# Side-chain recognition between a minibinder and a barstar-domain protein

The starting design was a 92-residue minibinder of strands and helices, with no reliably defined position on its target, a barstar (barnase inhibitor) domain-containing protein from Psychrobacter. All structures and binding effects described here were computed, not measured.

Target sequence: MSEVLDKATLLTHLAHACDFPSYFSPNWDSAWDCLTDSAVTHLILNLTTVEKINTEDFNVFKSIINDAYREFGKPQLWVIISPTNEA

Starting design: NGHGISILFSDGKDYYMIEREYDDDEKEYRLRLYKKDGDDWILLEELIAPEDEYSSEEAIKKFLKNVEKKYPHLGKNDPKITPEDIFKLLNS

The predicted pose of the binder on its target:
Amino acid sequence: MSEVLDKATLLTHLAHACDFPSYFSPNWDSAWDCLTDSAVTHLILNLTTVEKINTEDFNVFKSIINDAYREFGKPQLWVIISPTNEA
Amino acid sequence: NGHGISILFSDGKDYYMIEREYDDDEKEYRLRLYKKDGDDWILLEELIAPEDEYSSEEAIKKFLKNVEKKYPHLGKNDPKITPEDIFKLLNS
């Protein structure tokens, strides 16, 4: 299974991890609003199946998470780059 | 000097974390490797690189070389994520 990490896939992962409302519009401003309302304290981004990363989009994503962490103390972003034994 | 990203990886048995920080007070890049031990993270390796001696890129490259030298098994168990990919994640 191959995956590309870009704006669309990053927003999809974020929406799923933080349980965004079904009316969520996939743009960075809407993501900010939903993220800061979320109770999630740790966001886990699993890259083990990712083949290609859009660096520009990933940098925007990281800055949004960092800004939320700086302002609200959450979430912390953890990036997994090796297969886990978890189950 | 906060950061919002930590890179979590495994050697198949244990979990490890790499973080990158810039200390604005000391004007230094700081890179750290941790190993998870229960609820704690145990520091295994640290590089403190003054910015007047290292660029961010040079500091990351030196740190990853040090880790590879001391913990060579960590680089062997990640066929889909290369040292170059780790570098790109840290250098953003």
């Amino acid at each position: 299974m191959s995956e590309v990490l870009d704006k669309a896939t990053l927003l999809t992962h974020l929406a799923h991890a933080c349980d965004f409302p079904s009316y969520f519009s996939p743009n960075w401003d809407s993501a900010w609003d939903c993220l800061t309302d979320s109770a999630v304290t740790h966001l886990i981004l699993n890259l083990t199946t990712v083949e290609k990363i859009n660096t520009e989009d990933f940098n925007v994503f990281k800055s949004i998470i960092n800004d939320a962490y700086r302002e609200f103390g959450k979430p912390q972003l953890w990036v997994i780059i090796s297969p886990t034994n978890e189950a | 000097n906060g950061h919002g990203i930590s890179i979590l990886f495994s050697d198949g048995k244990d979990y490890y974390m790499i973080e990158r920080e810039y200390d604005d007070d000391e004007k230094e890049y700081r890179l750290r490797l941790y190993k998870k031990d229960g609820d704690d993270w145990i520091l295994l390796e640290e590089l403190i690189a003054p910015e007047d001696e290292y660029s961010s890129e040079e500091a990351i490259k030196k740190f990853l070389k040090n880790v590879e030298k001391k913990y060579p098994h960590l680089g062997k168990n990640d066929p889909k994520i290369t040292p170059e990919d780790i570098f790109k994640l840290l250098n953003s």

Each candidate was made from the working design, the best binder so far, and compared with it. Edits always refer to the binder.

## Candidate 1

The edits p.Tyr15Phe + p.Ile81Leu removed a hydroxyl from strand 2 and reshaped a loop side chain, neither with assignable contacts. With both included, the binder was predicted to track the working design closely, and they were not kept. Phe15 lay against target Thr84 and Glu86, and Leu81 against target Ile81, apparently to little advantage.

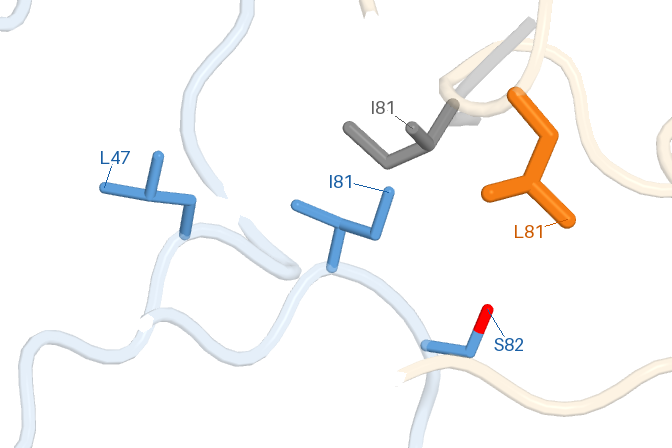
The p.Ile81Leu site, with the old side chain gray, the new one orange, and target Leu47, Ile81 and Ser82 blue. In every panel, a dashed line is a polar contact in that particular model; the text goes by what most predictions agree on, which may be fewer bonds.

## Candidate 2

In p.Ile5Ser + p.Leu8Lys + p.Tyr15Pro + p.Ile81Val, residues without established partners changed in strand 1, strand 2 and a loop. Relative to the working design, predicted binding deteriorated. No dependable placement emerged. Lost hydrophobic surface may have contributed, as may proline, which lacks the amide hydrogen used in strand pairing.

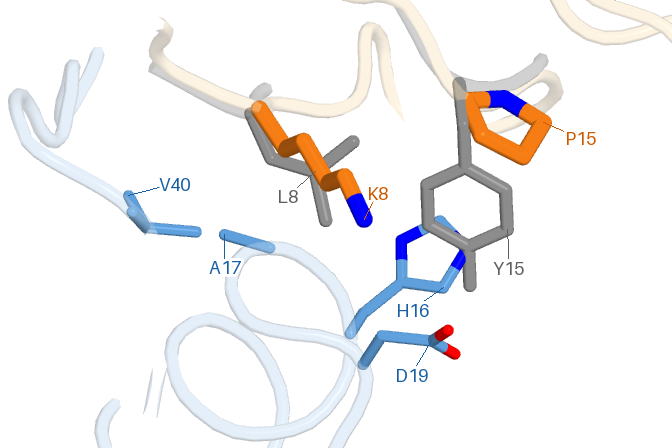
Edits p.Leu8Lys + p.Tyr15Pro with target His16, Ala17, Asp19 and Val40, the old binder overlaid on the new pose.

## Candidate 3

The pair p.Ile7Arg + p.Phe9Ser replaced two hydrophobic strand 1 residues whose contacts were unknown. The computed verdict was detrimental, and the binder's position stayed uncertain. Alternate strand residues point the same way, so these polar replacements probably disrupted a shared nonpolar face.

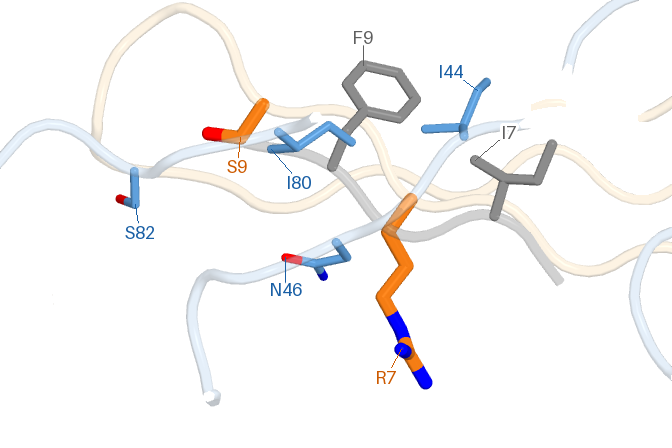
Edits p.Ile7Arg + p.Phe9Ser with target Ile44, Asn46, Ile80 and Ser82, the old binder overlaid on the new pose.

## Candidate 4

With p.Phe9Asp + p.Asp78Ala, strand 1 gained a carboxylate and a loop lost one, both at sites without defined contacts. Carrying these edits, the binder was expected to underperform the working design. Its contacts remained unresolved, though losing the Phe9 ring was a plausible cost.

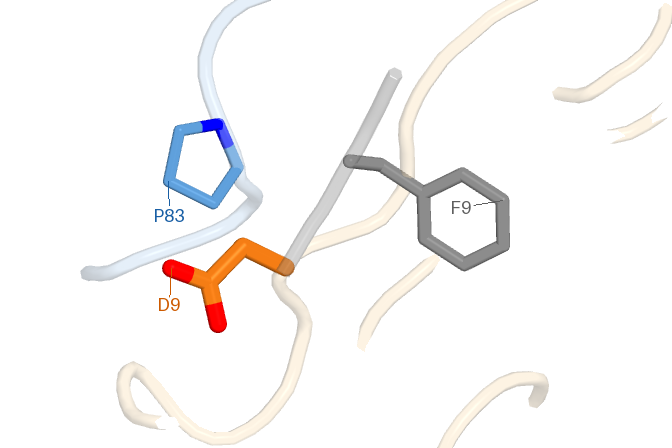
Edit p.Phe9Asp with target Pro83, the old binder overlaid on the new pose.

## Candidate 5

The set p.Ile5Ala + p.Phe9Arg + p.Asp78Ser + p.Ile81His altered two strand 1 residues and two loop residues, none with known partners. Modelled binding declined, with no trustworthy pose. Removing three large hydrophobic side chains may have weakened the fold or its binding surface.

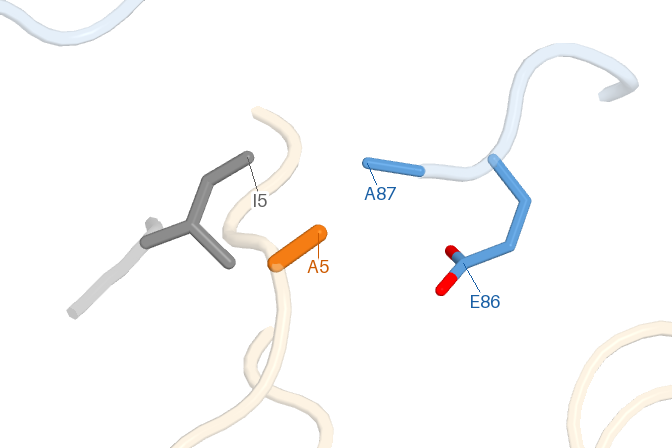
Edit p.Ile5Ala with target Glu86 and Ala87, the old binder overlaid on the new pose.

## Candidate 6

The edits p.Ile7Thr + p.Asp78Ser put small hydroxyl side chains into strand 1 and a loop, where contacts were undetermined. The prediction was unfavorable, and no clear interface appeared. Threonine preserves isoleucine's branching, so lost hydrophobicity was one possible cause, although the loop edit could also have mattered.

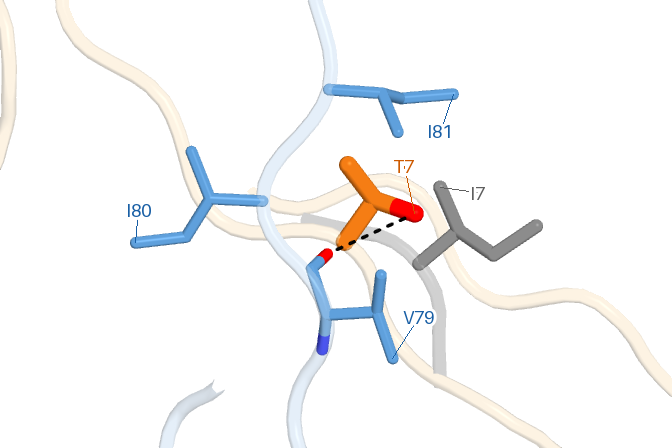
Edit p.Ile7Thr with target Val79, Ile80 and Ile81.

## Candidate 7

In p.Leu8Tyr + p.Phe9Leu, strand 1 neighbors with no assigned partners traded aliphatic and aromatic character. With this pair present, the binder was predicted to fall behind the working design. Its placement was unresolved, but the result suggested that shape mattered here as well as hydrophobicity.

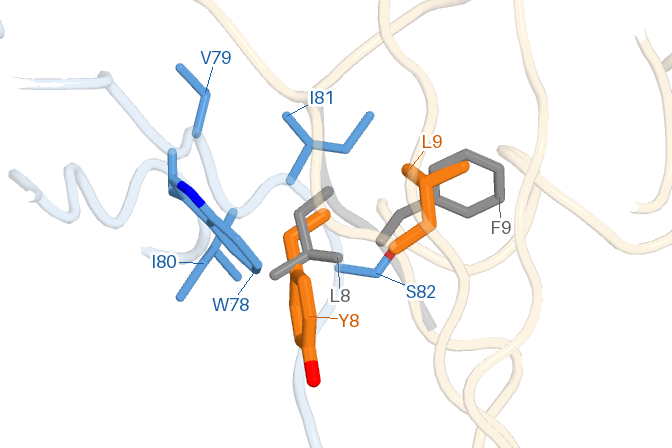
Edits p.Leu8Tyr + p.Phe9Leu with target Trp78 through Ser82.

## Candidate 8

The single edit p.Phe9Ala cut a strand 1 side chain of uncertain surroundings down to a methyl group. Computed binding worsened. No reliable contacts explained why, but this candidate isolated the value of Phe9, which presumably supplied hydrophobic packing.

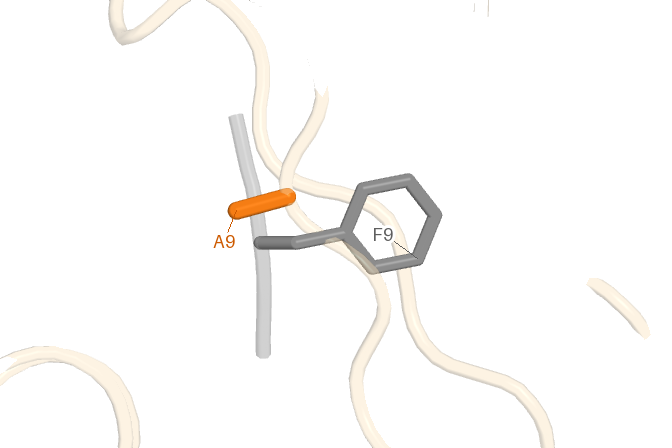
Edit p.Phe9Ala, the old binder overlaid on the new pose, with no target residue close enough to draw.

## Candidate 9

On strand 4, p.Trp41Ile replaced an indole that had no identifiable target partner. The modelled effect was inconsequential, and the starting design remained the working design. The complex was still ill-defined, and the large ring seemed dispensable in that setting.

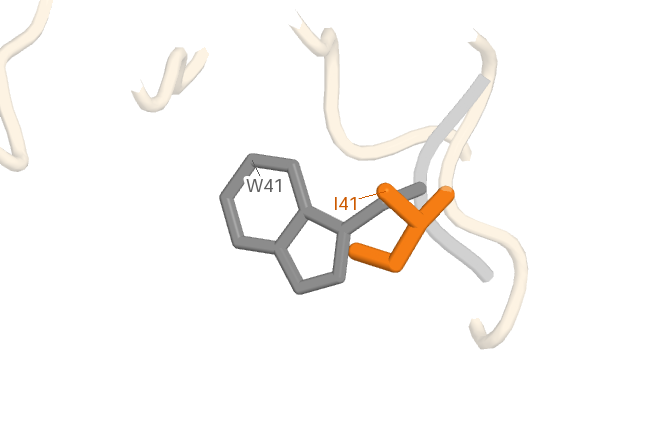
Edit p.Trp41Ile, the old binder overlaid on the new pose, with no target residue in drawing range.

## Candidate 10

The pair p.His3Pro + p.Tyr15Glu changed the opening loop and strand 2, where no contacts had been established. With both included, the binder was predicted to outbind the working design, and took its place. In a now defined pose, Pro3 rested against target Tyr69 and Gln76, and Glu15 against target Thr84. Proline may have stiffened the loop while offering a nonpolar ring, but neither edit was tested alone.

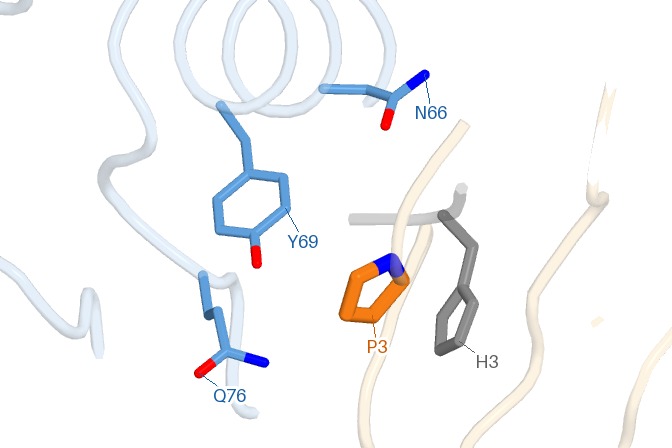
Edit p.His3Pro with target Asn66, Tyr69 and Gln76.

## Candidate 11

Before p.Glu15Tyr + p.Leu90Ala, Glu15 touched target Thr84, and the backbone of Leu90 in helix 2 hydrogen-bonded to target Lys62. Predicted binding deteriorated sharply, and the defined pose was lost. Alanine can make the same backbone bond, so poorer packing of the helix, the returning tyrosine, or both may have been responsible.

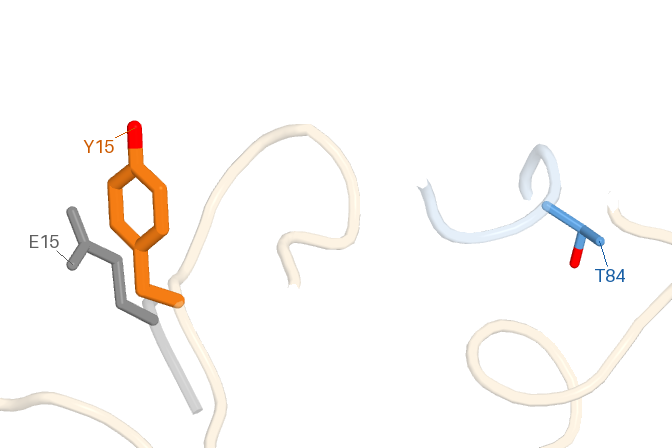
Edit p.Glu15Tyr with target Thr84.

## Candidate 12

The edit p.Lys88Phe replaced a helix 2 lysine that made no lasting target contact. The computed verdict was beneficial, and the edit was carried forward. Phe88 nestled against target Ile53, Thr55 and Phe58, and the backbones of binder Phe88 and Asn91 bonded to target Lys62, although binder Met17 left target Trp78. Nonpolar burial or removal of a positive charge near target Lys62 could explain the gain.

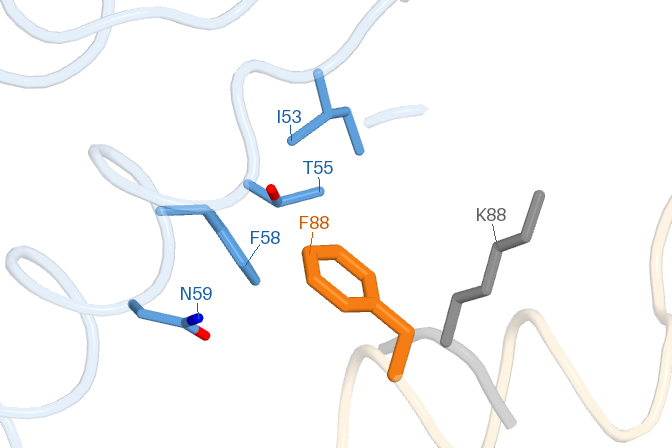
Edit p.Lys88Phe with target Ile53, Thr55, Phe58 and Asn59.

## Candidate 13

The edits p.Arg20Tyr + p.Gly75Phe introduced rings at strand 2 and loop positions that did not consistently reach the target. With them, the binder was expected to surpass the working design, and both were retained. Neither ring engaged the target steadily, but binder Met17 regained target Trp78, suggesting an indirect effect through the fold.

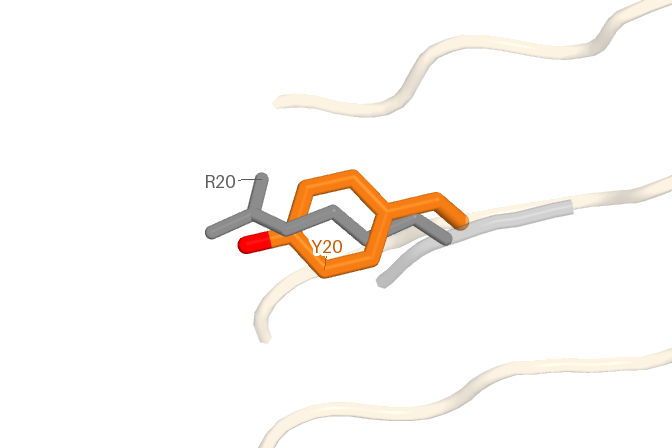
Edit p.Arg20Tyr, with no target residue near enough to show.

## Candidate 14

The pair p.Asn1Asp + p.Pro3Leu altered the opening loop, where Asn1 grazed target Tyr69 and Arg70 and Pro3 now leaned on target Asn66. Modelled binding persisted essentially unchanged, and the pair was dropped. Leu3 kept the contact with target Asn66, while Asp1 only brushed target Arg70, probably too loosely for useful charge pairing.

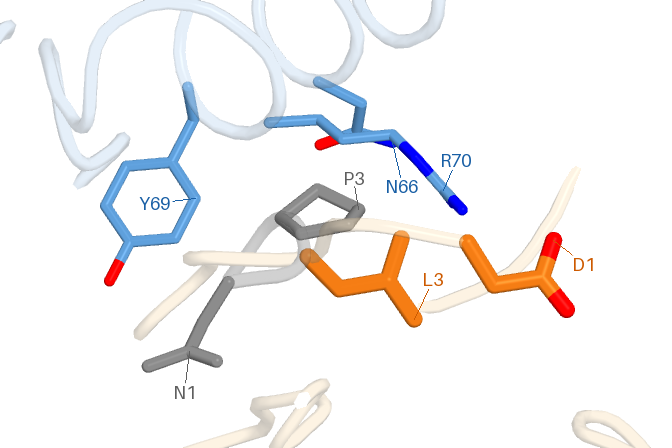
Edits p.Asn1Asp + p.Pro3Leu with target Asn66, Tyr69 and Arg70.

## Candidate 15

In p.Lys80Leu + p.Phe88Gln, the outgoing loop lysine had bonded to the backbone of target Thr48. The phenylalanine had covered target Ile53, Thr55 and Phe58, its backbone bonding to target Lys62. The prediction was favorable, making this the working design.

Neither new residue held a target contact, and binder Asn91 lost its bond to target Lys62. Binder Gly4 switched its backbone bond from target Leu77 to Asn66, while binder Ile5 and Ile81 gained packing against target Val79 and Ser82, respectively. This reseating may have outweighed the losses.

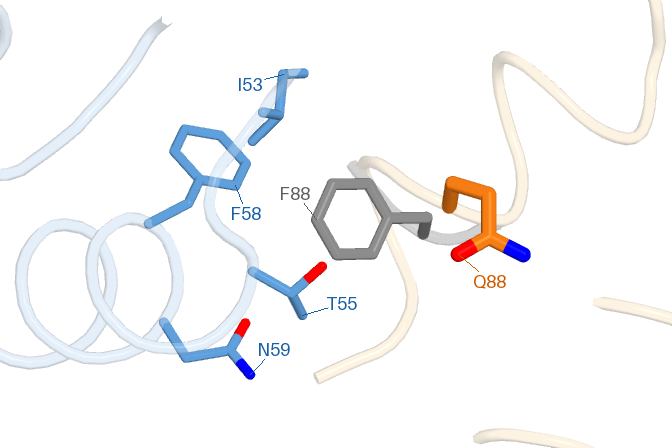
Edit p.Phe88Gln with target Ile53, Thr55, Phe58 and Asn59.

## Candidate 16

The loop edits p.Asp24Glu + p.Ile81Leu affected a salt bridge to target Arg70 and packing against target Ile81 and Ser82, respectively. With both present, the binder was predicted to underperform the working design. Glu24 preserved the bridge, while Leu81 kept target Ile81 but lost Ser82. Altered branching or the more flexible acid may have carried the cost.

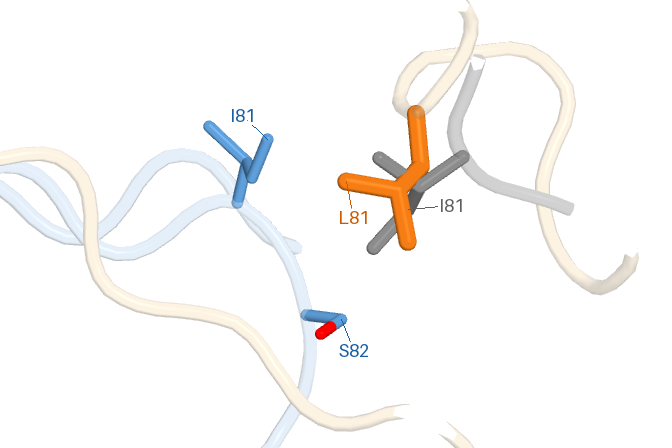
Binder edit p.Ile81Leu with target Ile81 and Ser82.

## Candidate 17

The set p.Leu80Lys + p.Ile81Val + p.Asp85Tyr + p.Leu90Val spanned helix 2 and the preceding loop. Leu80 and Asp85 had lacked steady partners, binder Ile81 had touched target Ile81 and Ser82, and Leu90 had skimmed target Lys62. Computed binding improved, and all four edits were kept.

Lys80 hydrogen-bonded to the backbone of target Leu47, Thr48 and Val50, as suits an ammonium group among carbonyls. Tyr85 met target Ile53 and joined binder Val81 and Ile86 around target Ile81. Val90 remained marginal, while binder Asn91 recovered its bond to target Lys62. Polar anchoring and a fuller hydrophobic cluster plausibly acted together.

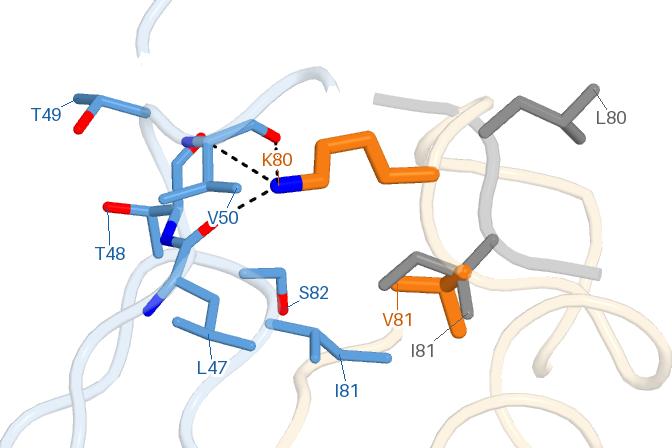
Edits p.Leu80Lys + p.Ile81Val with target Leu47 through Val50, Ile81 and Ser82, the old binder overlaid on the new pose.

## Candidate 18

Before p.Leu8Trp + p.Lys80Tyr + p.Leu89Gly + p.Ser92Tyr, Leu8 touched target Trp78, Ile80 and Glu86 and paired its backbone with target Val79 and Ile81. Lys80 held the target loop around Thr48, Leu89 engaged target Phe58 and Lys62, and terminal Ser92 grazed target Asn59 and Lys62. The computed verdict was strongly detrimental.

The binder adopted a different pose, with Trp8 against target Lys62, Leu77 and Val79 and the other new residues disengaged. The bulky indole, missing lysine and helix-weakening glycine could each have contributed.

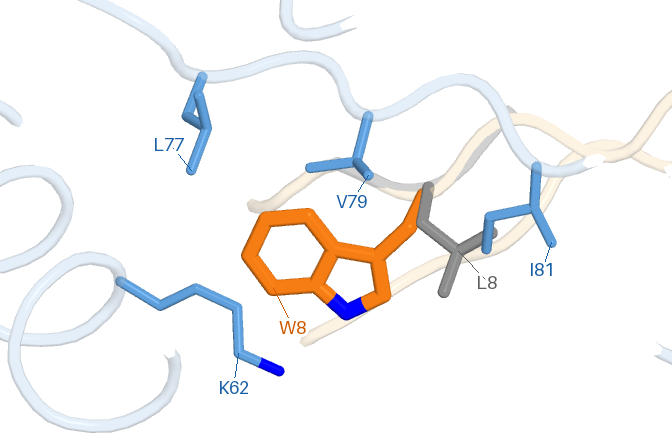
Edit p.Leu8Trp with target Lys62, Leu77, Val79 and Ile81, the old binder overlaid on the new pose.

## Candidate 19

The edit p.Glu15Trp replaced a glutamate that touched target Thr84 and hydrogen-bonded to target Asn85, but lay near the like charge of target Glu86. With tryptophan included, the binder was predicted to track the working design closely, so glutamate stayed. Trp15 spread over target Ile80, Ser82, Pro83 and Thr84, while binder Ile86 lost target Ile81. Added packing and relieved repulsion may have balanced the lost interactions.

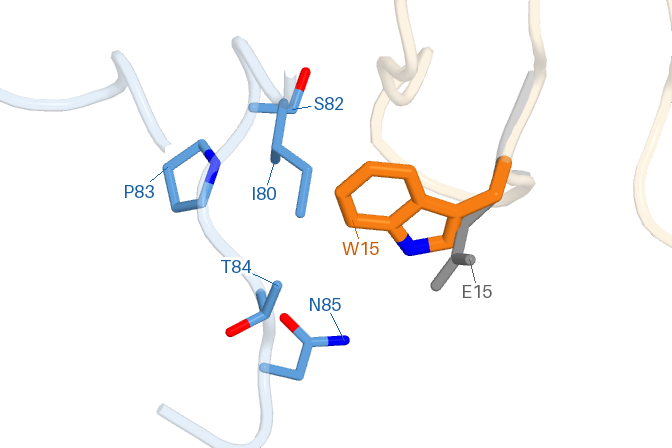
Edit p.Glu15Trp with target Ile80 and Ser82 through Asn85.

## The resulting design and the target's preferences

Candidate 17 was the overall best, with predicted binding far better than that of the start. Its net edits were p.His3Pro + p.Tyr15Glu + p.Arg20Tyr + p.Gly75Phe + p.Ile81Val + p.Asp85Tyr + p.Lys88Gln + p.Leu90Val.

Final design: NGPGISILFSDGKDEYMIEYEYDDDEKEYRLRLYKKDGDDWILLEELIAPEDEYSSEEAIKKFLKNVEKKYPHLFKNDPKVTPEYIFQLVNS

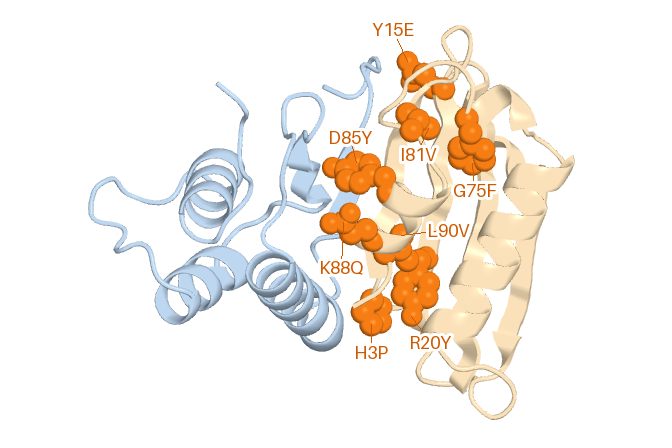
The final complex, with the target pale blue, the binder pale orange, and side chains differing from the start as orange spheres.

The predictions favored a binder that extended the target's sheet, pairing the backbones of binder Ser6 and Leu8 with target Leu77, Val79 and Ile81. Hydrophobic side chains flanked this seam. Binder Ile5, Ile7 and Phe9 covered those same target residues, while binder Leu8 and Met17 met target Trp78. Binder Val81, Tyr85 and Ile86 added packing around target Ile81, and binder Leu89 covered target Phe58.

At the rim, the favored design placed Lys80 against the backbone of the target's Thr48 loop, Asp24 opposite target Arg70, and Lys36 opposite target Glu86. Binder position 3 accepted proline or leucine, position 15 accepted glutamate or tryptophan, and uncharged residues appeared preferable to lysine at position 88.

The predictions argued most directly against shrinking binder Phe9. On the weaker evidence of combined edits, they also disfavored polar replacements for the hydrophobic residues of strand 1, large rings at position 8, and very small residues at positions 89 and 90 of helix 2.